# A nanobody against a Nonomuraea BadF/BadG/BcrA/BcrD ATPase family protein

The target, a BadF/BadG/BcrA/BcrD ATPase family protein from Nonomuraea: MRLVLGVDAGGTSSRAALFTVEGSLVRRGHAGGANPGALGLEAAAANLTTAVLEALDGISLSQVSGVVAGLAGNPALCAALTDRVFRDILPVRRERGRDVLPGISVST

The starting nanobody, numbered sequentially along its chain: DVQLQASGGGSVQAGGSLRLSCVASQNILDFFIMGWYRQVPGSQRERVALIHGEIAVYAGSVEGRFTISRDNAKNSIYLQMNNLKPEDSAVYYCRATGEDNYWGQGTQVTVSS

Backbone model:
Amino acid sequence: MRLVLGVDAGGTSSRAALFTVEGSLVRRGHAGGANPGALGLEAAAANLTTAVLEALDGISLSQVSGVVAGLAGNPALCAALTDRVFRDILPVRRERGRDVLPGISVST
Amino acid sequence: DVQLQASGGGSVQAGGSLRLSCVASQNILDFFIMGWYRQVPGSQRERVALIHGEIAVYAGSVEGRFTISRDNAKNSIYLQMNNLKPEDSAVYYCRATGEDNYWGQGTQVTVSS
């Protein structure tokens, strides 16, 4: 089964939702705001990570084929936030002939 | 192949404490979402706590009473369970979520009134 993680993070809340590629909801997560300009990178990352961990609970991470993120704030800070949150969660490695890392698409 | 060994279950009276341990056979704590789950007969396993890095997430029913922690040097996670209640009685399982999912063997926790 192939899955896509959608993330919506603003000044007051973060939401994560995991969907099948057919559009069926599998699981959600939520936490406080994750605008890195307003909260600082560390606090924003902690909140977004909380939402993401809730959404990925019990999921084989090799099934996650992509991440689509809508993040509030400065594009460079949002890129830093995305890296801080996902680098260690989705490092399921693409090796020659093995799993491919999910692409991350960020919209600000 | 990751193997998880859970231990520390037992019987305790209400208000008591227990500490569960789960040891992984490999250095995986930085790459897997680790967690504790519990199951009573006739129900699905339910999430109790998750940890990745320094971020922990708890089920509402245990927040403030249970603490998940990790010791990366020992490839271990722990669940400190305080102020235990009869409804906490269940088989507790540790889990590693990553490229694949791995479960430990269950450890029984029984809380008597």
């Amino acid at each position: 089964m192939r899955l896509v993680l959608g993330v919506d993070a603003g000044g007051t809340s973060s939401r994560a939702a995991l969907f099948t590629v057919e559009g069926s909801l599998v699981r959600r997560g939520h936490a406080g705001g994750a605008n890195p300009g307003a909260l600082g990178l560390e606090a924003a990352a902690a909140n977004l990570t909380t939402a993401v961990l809730e959404a990925l609970d019990g999921i084989s991470l090799s099934q996650v084929s992509g991440v689509v993120a809508g993040l509030a704030g400065n594009p460079a800070l949002c890129a830093a936030l995305t890296d801080r949150v996902f680098r260690d969660i989705l490092p399921v490695r693409r090796e020659r002939g093995r799993d491919v890392l999910p692409g991350i698409s960020v919209s600000t | 192949d990751v193997q998880l060994q859970a231990s520390g279950g037992g019987s305790v009276q209400a208000g008591g404490s227990l500490r569960l341990s789960c040891v992984a056979s490999q250095n995986i704590l930085d790459f897997f979402i680790m967690g504790w789950y519990r199951q009573v007969p006739g129900s699905q396993r339910e999430r109790v706590a998750l940890i990745h890095g320094e971020i922990a997430v708890y089920a509402g029913s245990v927040e403030g009473r249970f603490t998940i922690s990790r010791d990366n040097a020992k490839n271990s996670i722990y669940l400190q369970m305080n102020n235990l209640k009869p409804e906490d009685s269940a088989v507790y399982y540790c889990r590693a979520t990553g490229e694949d999912n791995y479960w430990g063997q269950g450890t029984q926790v029984t809380v008597s009134s």

All structures and outcomes here are model predictions, untested by experiment.

## The CDR loops around target Leu53 and Leu61

The first step gives the binder isoleucine in place of His52 and leucine in place of both Asp100 and Asn101. The prediction flags a large affinity loss. His52 touches target Leu53, Asp88 and Ile89 and hydrogen-bonds to the Asp88 backbone, which an isoleucine side chain cannot do. The variant cannot be placed reliably, however, and no one swap can be blamed.

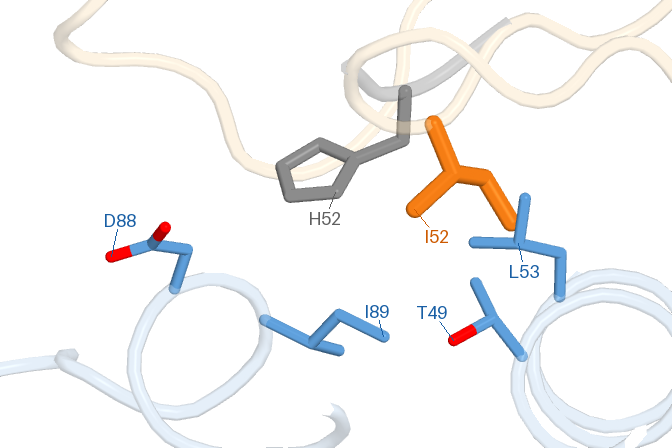
Isoleucine in place of His52, laid onto the earlier pose near target Leu53, Asp88 and Ile89, with the old side chain gray, the new one orange and the target blue. In every panel, a dashed line is a polar contact in that particular model; the discussion ignores those that don't recur across predictions.

With tyrosine in place of Val57, the binder is predicted to bind more weakly than the working design, still the starting nanobody. Valine rests against target Thr50, Leu53 and Glu54. The larger ring may fit this helix face less easily, though its placement is uncertain.

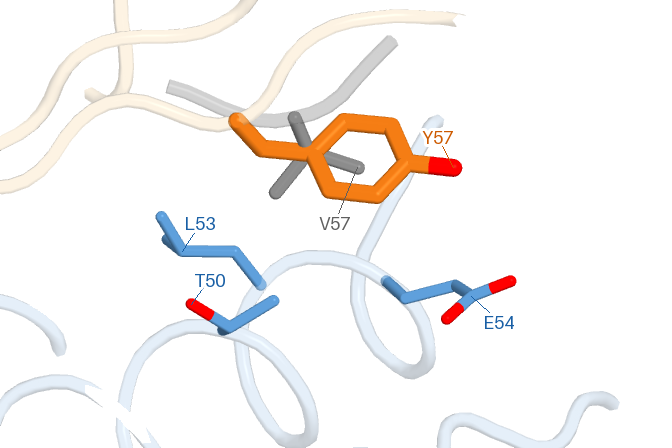
Tyrosine in place of Val57, by target Thr50, Leu53 and Glu54.

Glutamate in place of Ile33, with leucine in place of Gly98, is predicted to disfavor binding strongly. Ile33 covers target Leu53, while Gly98 makes a backbone-to-backbone hydrogen bond with target Leu61. Charge against a leucine or bulk in the loop could each be costly, but no dependable pose emerges.

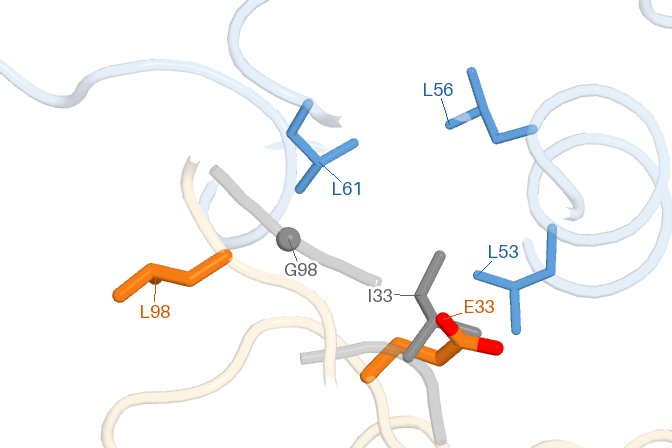
Glutamate in place of Ile33 and leucine in place of Gly98, with target Leu53, Leu56 and Leu61.

Given glutamate in place of Phe32, modelled affinity rises sharply. Phenylalanine has no lasting target contact, whereas glutamate lies against target Leu61 and hydrogen-bonds to its backbone, plausibly anchoring CDR1. The pose shifts: binder Ile33 reaches target Leu56, while binder His52 loses its bond to target Asp88 and binder Ile55 leaves target Ala46 and Thr49. This becomes the working design.

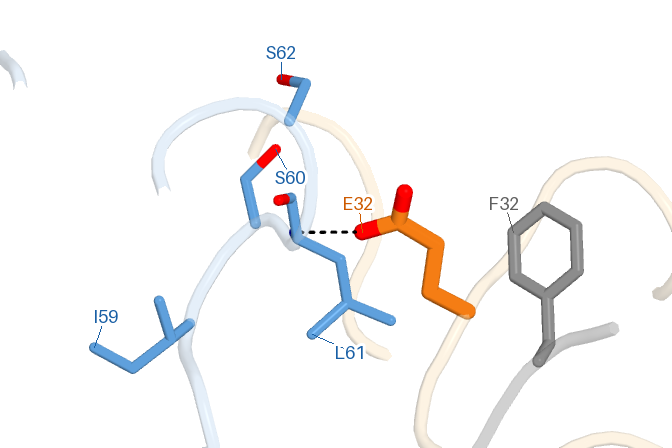
Glutamate in place of Phe32, beside target Ile59 through Ser62.

The next step combines leucine in place of Phe31, methionine in place of Ile33 and tyrosine in place of Val57. It signals a possible affinity loss in the model. Neither residue at binder position 31 engages the target steadily. Methionine keeps target Leu56 but gives up Leu53 and Leu61. Tyrosine gains a hydrogen bond to target Glu54, evidently without rescuing the combination.

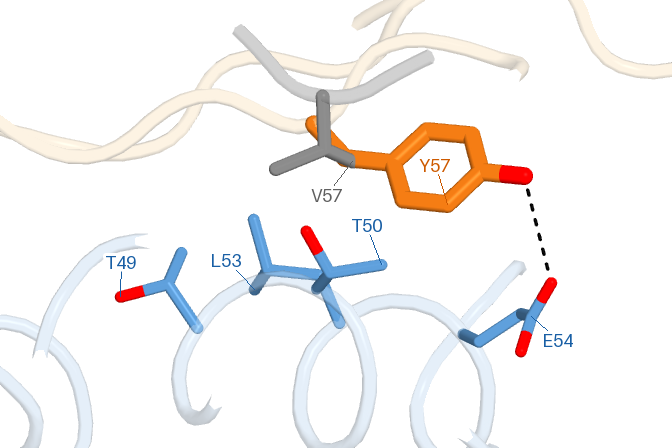
Tyrosine in place of Val57, with target Thr49, Thr50, Leu53 and Glu54.

Following methionine in place of Ile33, lysine in place of Gly53 and serine in place of Ile55, predicted binding is stronger. Lysine takes over the contact with target Asp88 from Ile55, and serine only grazes target Thr49 and Leu53. Methionine again keeps just target Leu56. A positive side chain beside an aspartate is a plausible benefit, although no salt bridge appears and the swaps are not separated. All three enter the working design.

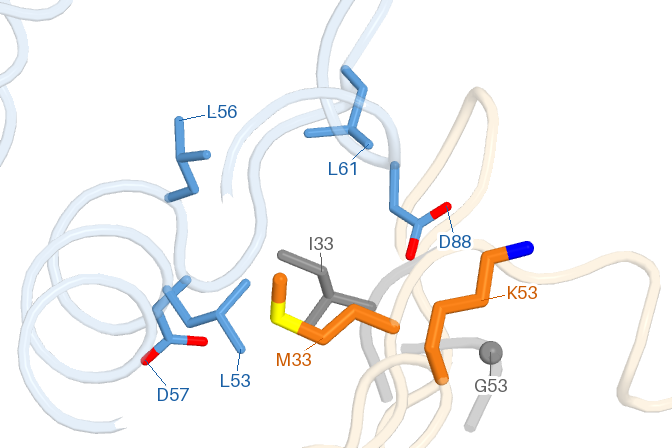
Methionine in place of Ile33 and lysine in place of Gly53, with target Leu53, Leu56, Leu61 and Asp88.

## The target's Asp57 to Ser62 loop and the CDR2 edge

Threonine in place of Asn101 is expected to disfavor binding. In the working design, this CDR3 asparagine sits against target Gly58 and hydrogen-bonds to its backbone. Threonine merely brushes Gly58, probably because its hydroxyl has too little reach.

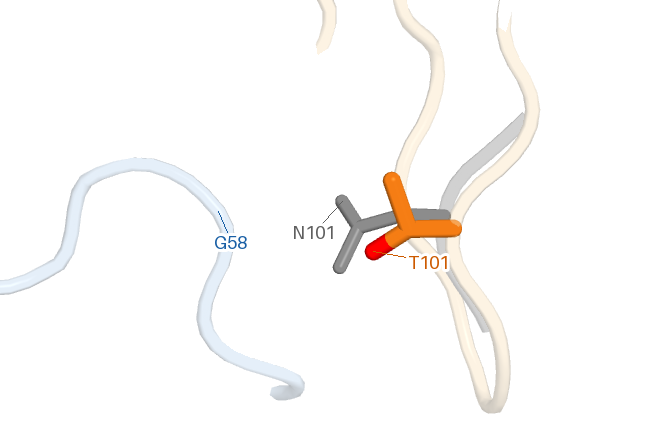
Threonine in place of Asn101, next to target Gly58.

With serine in place of Gly98 and glutamine in place of Asn101, computed affinity decreases. Yet position 98 keeps its backbone hydrogen bond to target Ser60, and glutamine keeps the bond to target Gly58. The contacts do not explain this loss.

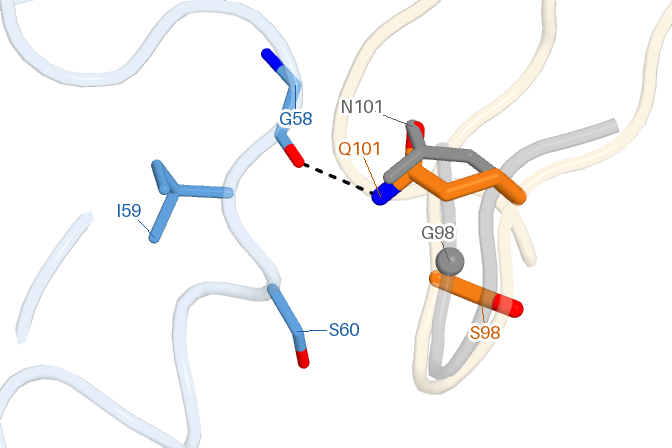
Serine in place of Gly98 and glutamine in place of Asn101, along target Gly58, Ile59 and Ser60.

Another step gives the binder aspartate in place of Glu54, isoleucine in place of Ser55 and aspartate in place of Glu99. The prediction flags an affinity loss. Binder position 54 has no steady contact either way, and isoleucine adds packing against target Thr49 and Leu53. The shorter Asp99 loses glutamate's hydrogen bond to target Ser62, which may contribute.

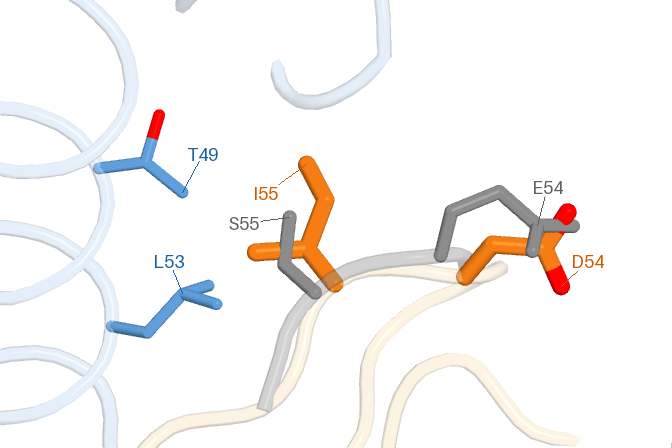
Isoleucine in place of Ser55 and aspartate in place of binder Glu54, with target Thr49 and Leu53.

After glutamine in place of Ser55, leucine in place of Tyr58 and lysine in place of Arg95, the binder is predicted to hold the target more weakly. Glutamine meets target Thr49, and lysine preserves the salt bridge to target Asp57. Leucine loses tyrosine's faint contact with target Glu54, as does binder Val57 its packing there, but the cause remains unclear.

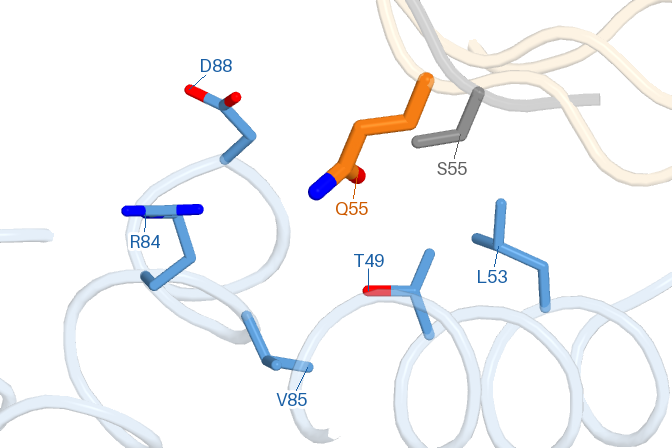
Glutamine in place of Ser55, among target Thr49, Leu53, Arg84, Val85 and Asp88.

Asparagine in place of Arg95 strongly disfavors binding in the prediction. Arginine forms a salt bridge with target Asp57 that a short, neutral amide cannot replace, and the variant finds no reliable placement. This lone swap suggests that the charge pair matters greatly.

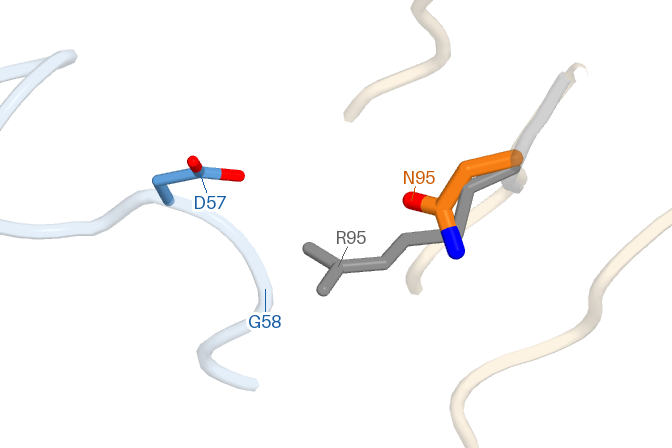
Asparagine in place of Arg95, laid onto the earlier pose by target Asp57 and Gly58.

## CDR1 and CDR2 along the target helix

Given leucine in place of Glu32 and histidine in place of both Met33 and Gly98, expected affinity falls steeply. The binder adopts a different pose. Leu32 lies against target Ala45, Ala46 and Thr49, His33 hydrogen-bonds to target Asp88, and the His98 backbone bonds to target Arg84. These contacts seem a poor trade for the old ones at target Leu56, Ser60 and Leu61.

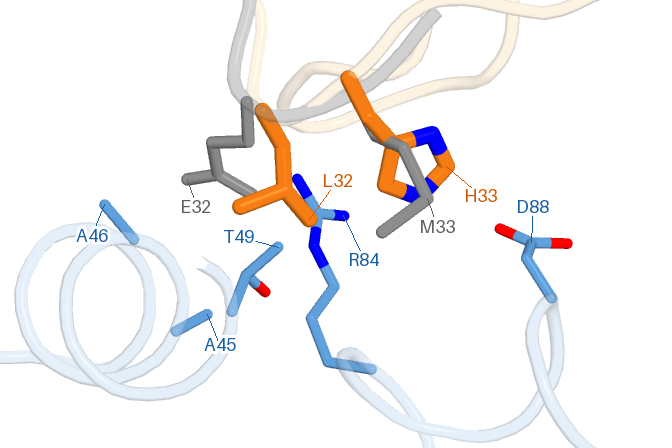
Leucine in place of Glu32 and histidine in place of Met33, with the old binder laid onto the new pose near target Ala46, Thr49, Arg84 and Asp88.

The next step puts isoleucine in place of Met33 and lysine in place of Ala56. The model flags an affinity gain. Isoleucine covers target Leu53 as well as Leu56. Binder Leu50 also regains target Leu53, and binder Arg47 hydrogen-bonds to the target Glu54 backbone. Better hydrophobic packing is a reasonable explanation, though Lys56, which has no steady contact, could act indirectly. Both swaps join the working design.

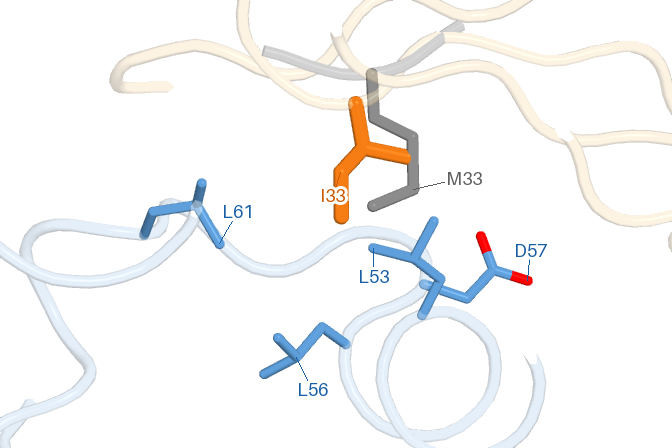
Isoleucine in place of Met33, with target Leu53, Leu56, Asp57 and Leu61.

Following phenylalanine in place of Glu32 and serine in place of Asn101, predicted binding is much weaker. The hydrogen bonds these residues made to the backbone of target Leu61 and Gly58 disappear, as does the salt bridge from binder Arg95 to target Asp57. A new bridge from binder Lys53 to target Asp88 apparently cannot compensate.

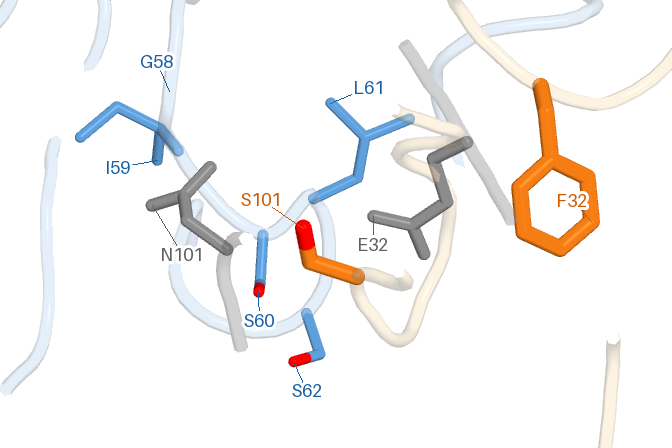
Phenylalanine in place of Glu32 and serine in place of Asn101, along target Gly58 through Ser62.

Alanine in place of Lys53, together with isoleucine in place of Ser55, is expected to disfavor binding heavily. Alanine gives up target Asp88, while isoleucine settles against target Thr49 and Leu53. Binder Arg47 trades its backbone hydrogen bond with target Glu54 for a salt bridge. Losing lysine may hurt, but the earlier step restoring Ile55 also fared worse, so either swap could contribute.

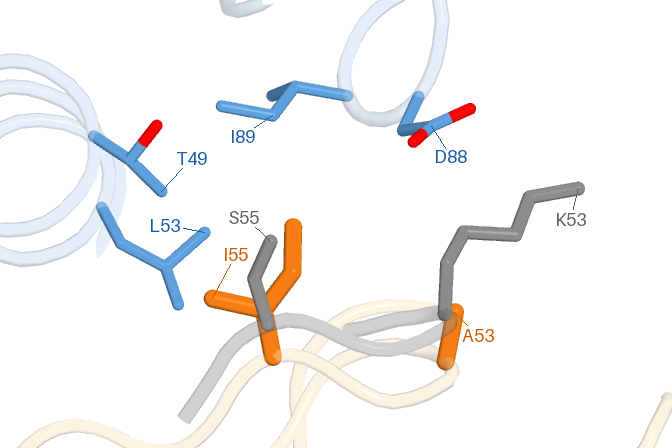
Alanine in place of Lys53 and isoleucine in place of Ser55, with target Thr49, Leu53, Asp88 and Ile89.

With tyrosine in place of Leu50, modelled affinity drops sharply. Leucine fits against target Leu53 and Asp57, where a large ring probably lacks room. No trustworthy pose is available to confirm this.

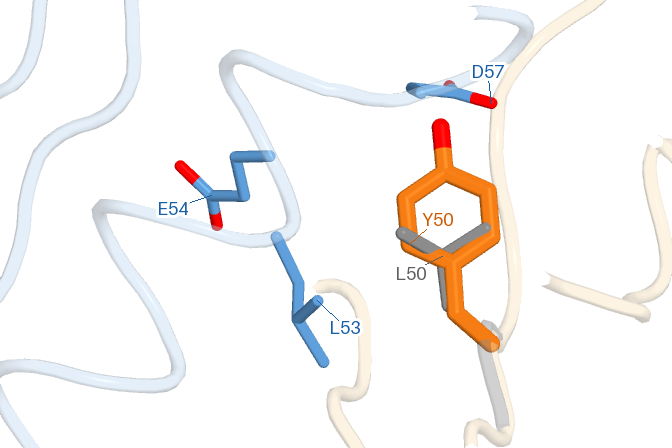
Tyrosine in place of Leu50, laid onto the earlier pose by target Leu53, Glu54 and Asp57.

## The whole interface

The best design differs from the start by Glu32, Lys53, Ser55 and Lys56. It is predicted to bind far better, with a confidently modelled interface.

Its sequence: DVQLQASGGGSVQAGGSLRLSCVASQNILDFEIMGWYRQVPGSQRERVALIHKESKVYAGSVEGRFTISRDNAKNSIYLQMNNLKPEDSAVYYCRATGEDNYWGQGTQVTVSS

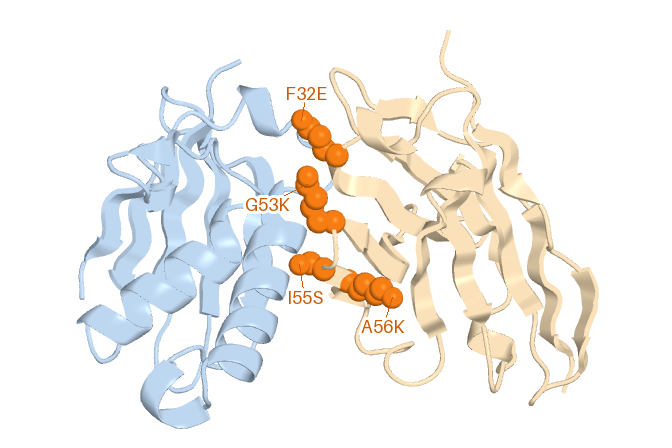
The final complex, with the target pale blue, the binder pale orange and side chains that differ from the start as orange spheres.

The predictions favor aliphatic side chains over the target's Leu53 patch: binder Ile33, which also reaches target Leu56, along with Leu50 and Val57. Target Asp57 calls for positive partners, supplied by binder Arg47 and Arg95, and a hydrogen bond from binder Tyr37.

The adjoining target loop offers backbone hydrogen bonds, with Gly58 pairing with binder Asn101, Ser60 with the backbone of binder Gly98, and Leu61 with binder Glu32. Near target Asp88, the predictions favor binder His52 and Lys53 alongside a small Ser55, though these were only tested in combinations.

They disfavor tyrosine at binder position 50 or 57, a short neutral residue at 95, and side chains at 32 or 101 that cannot hydrogen-bond to the target's loop.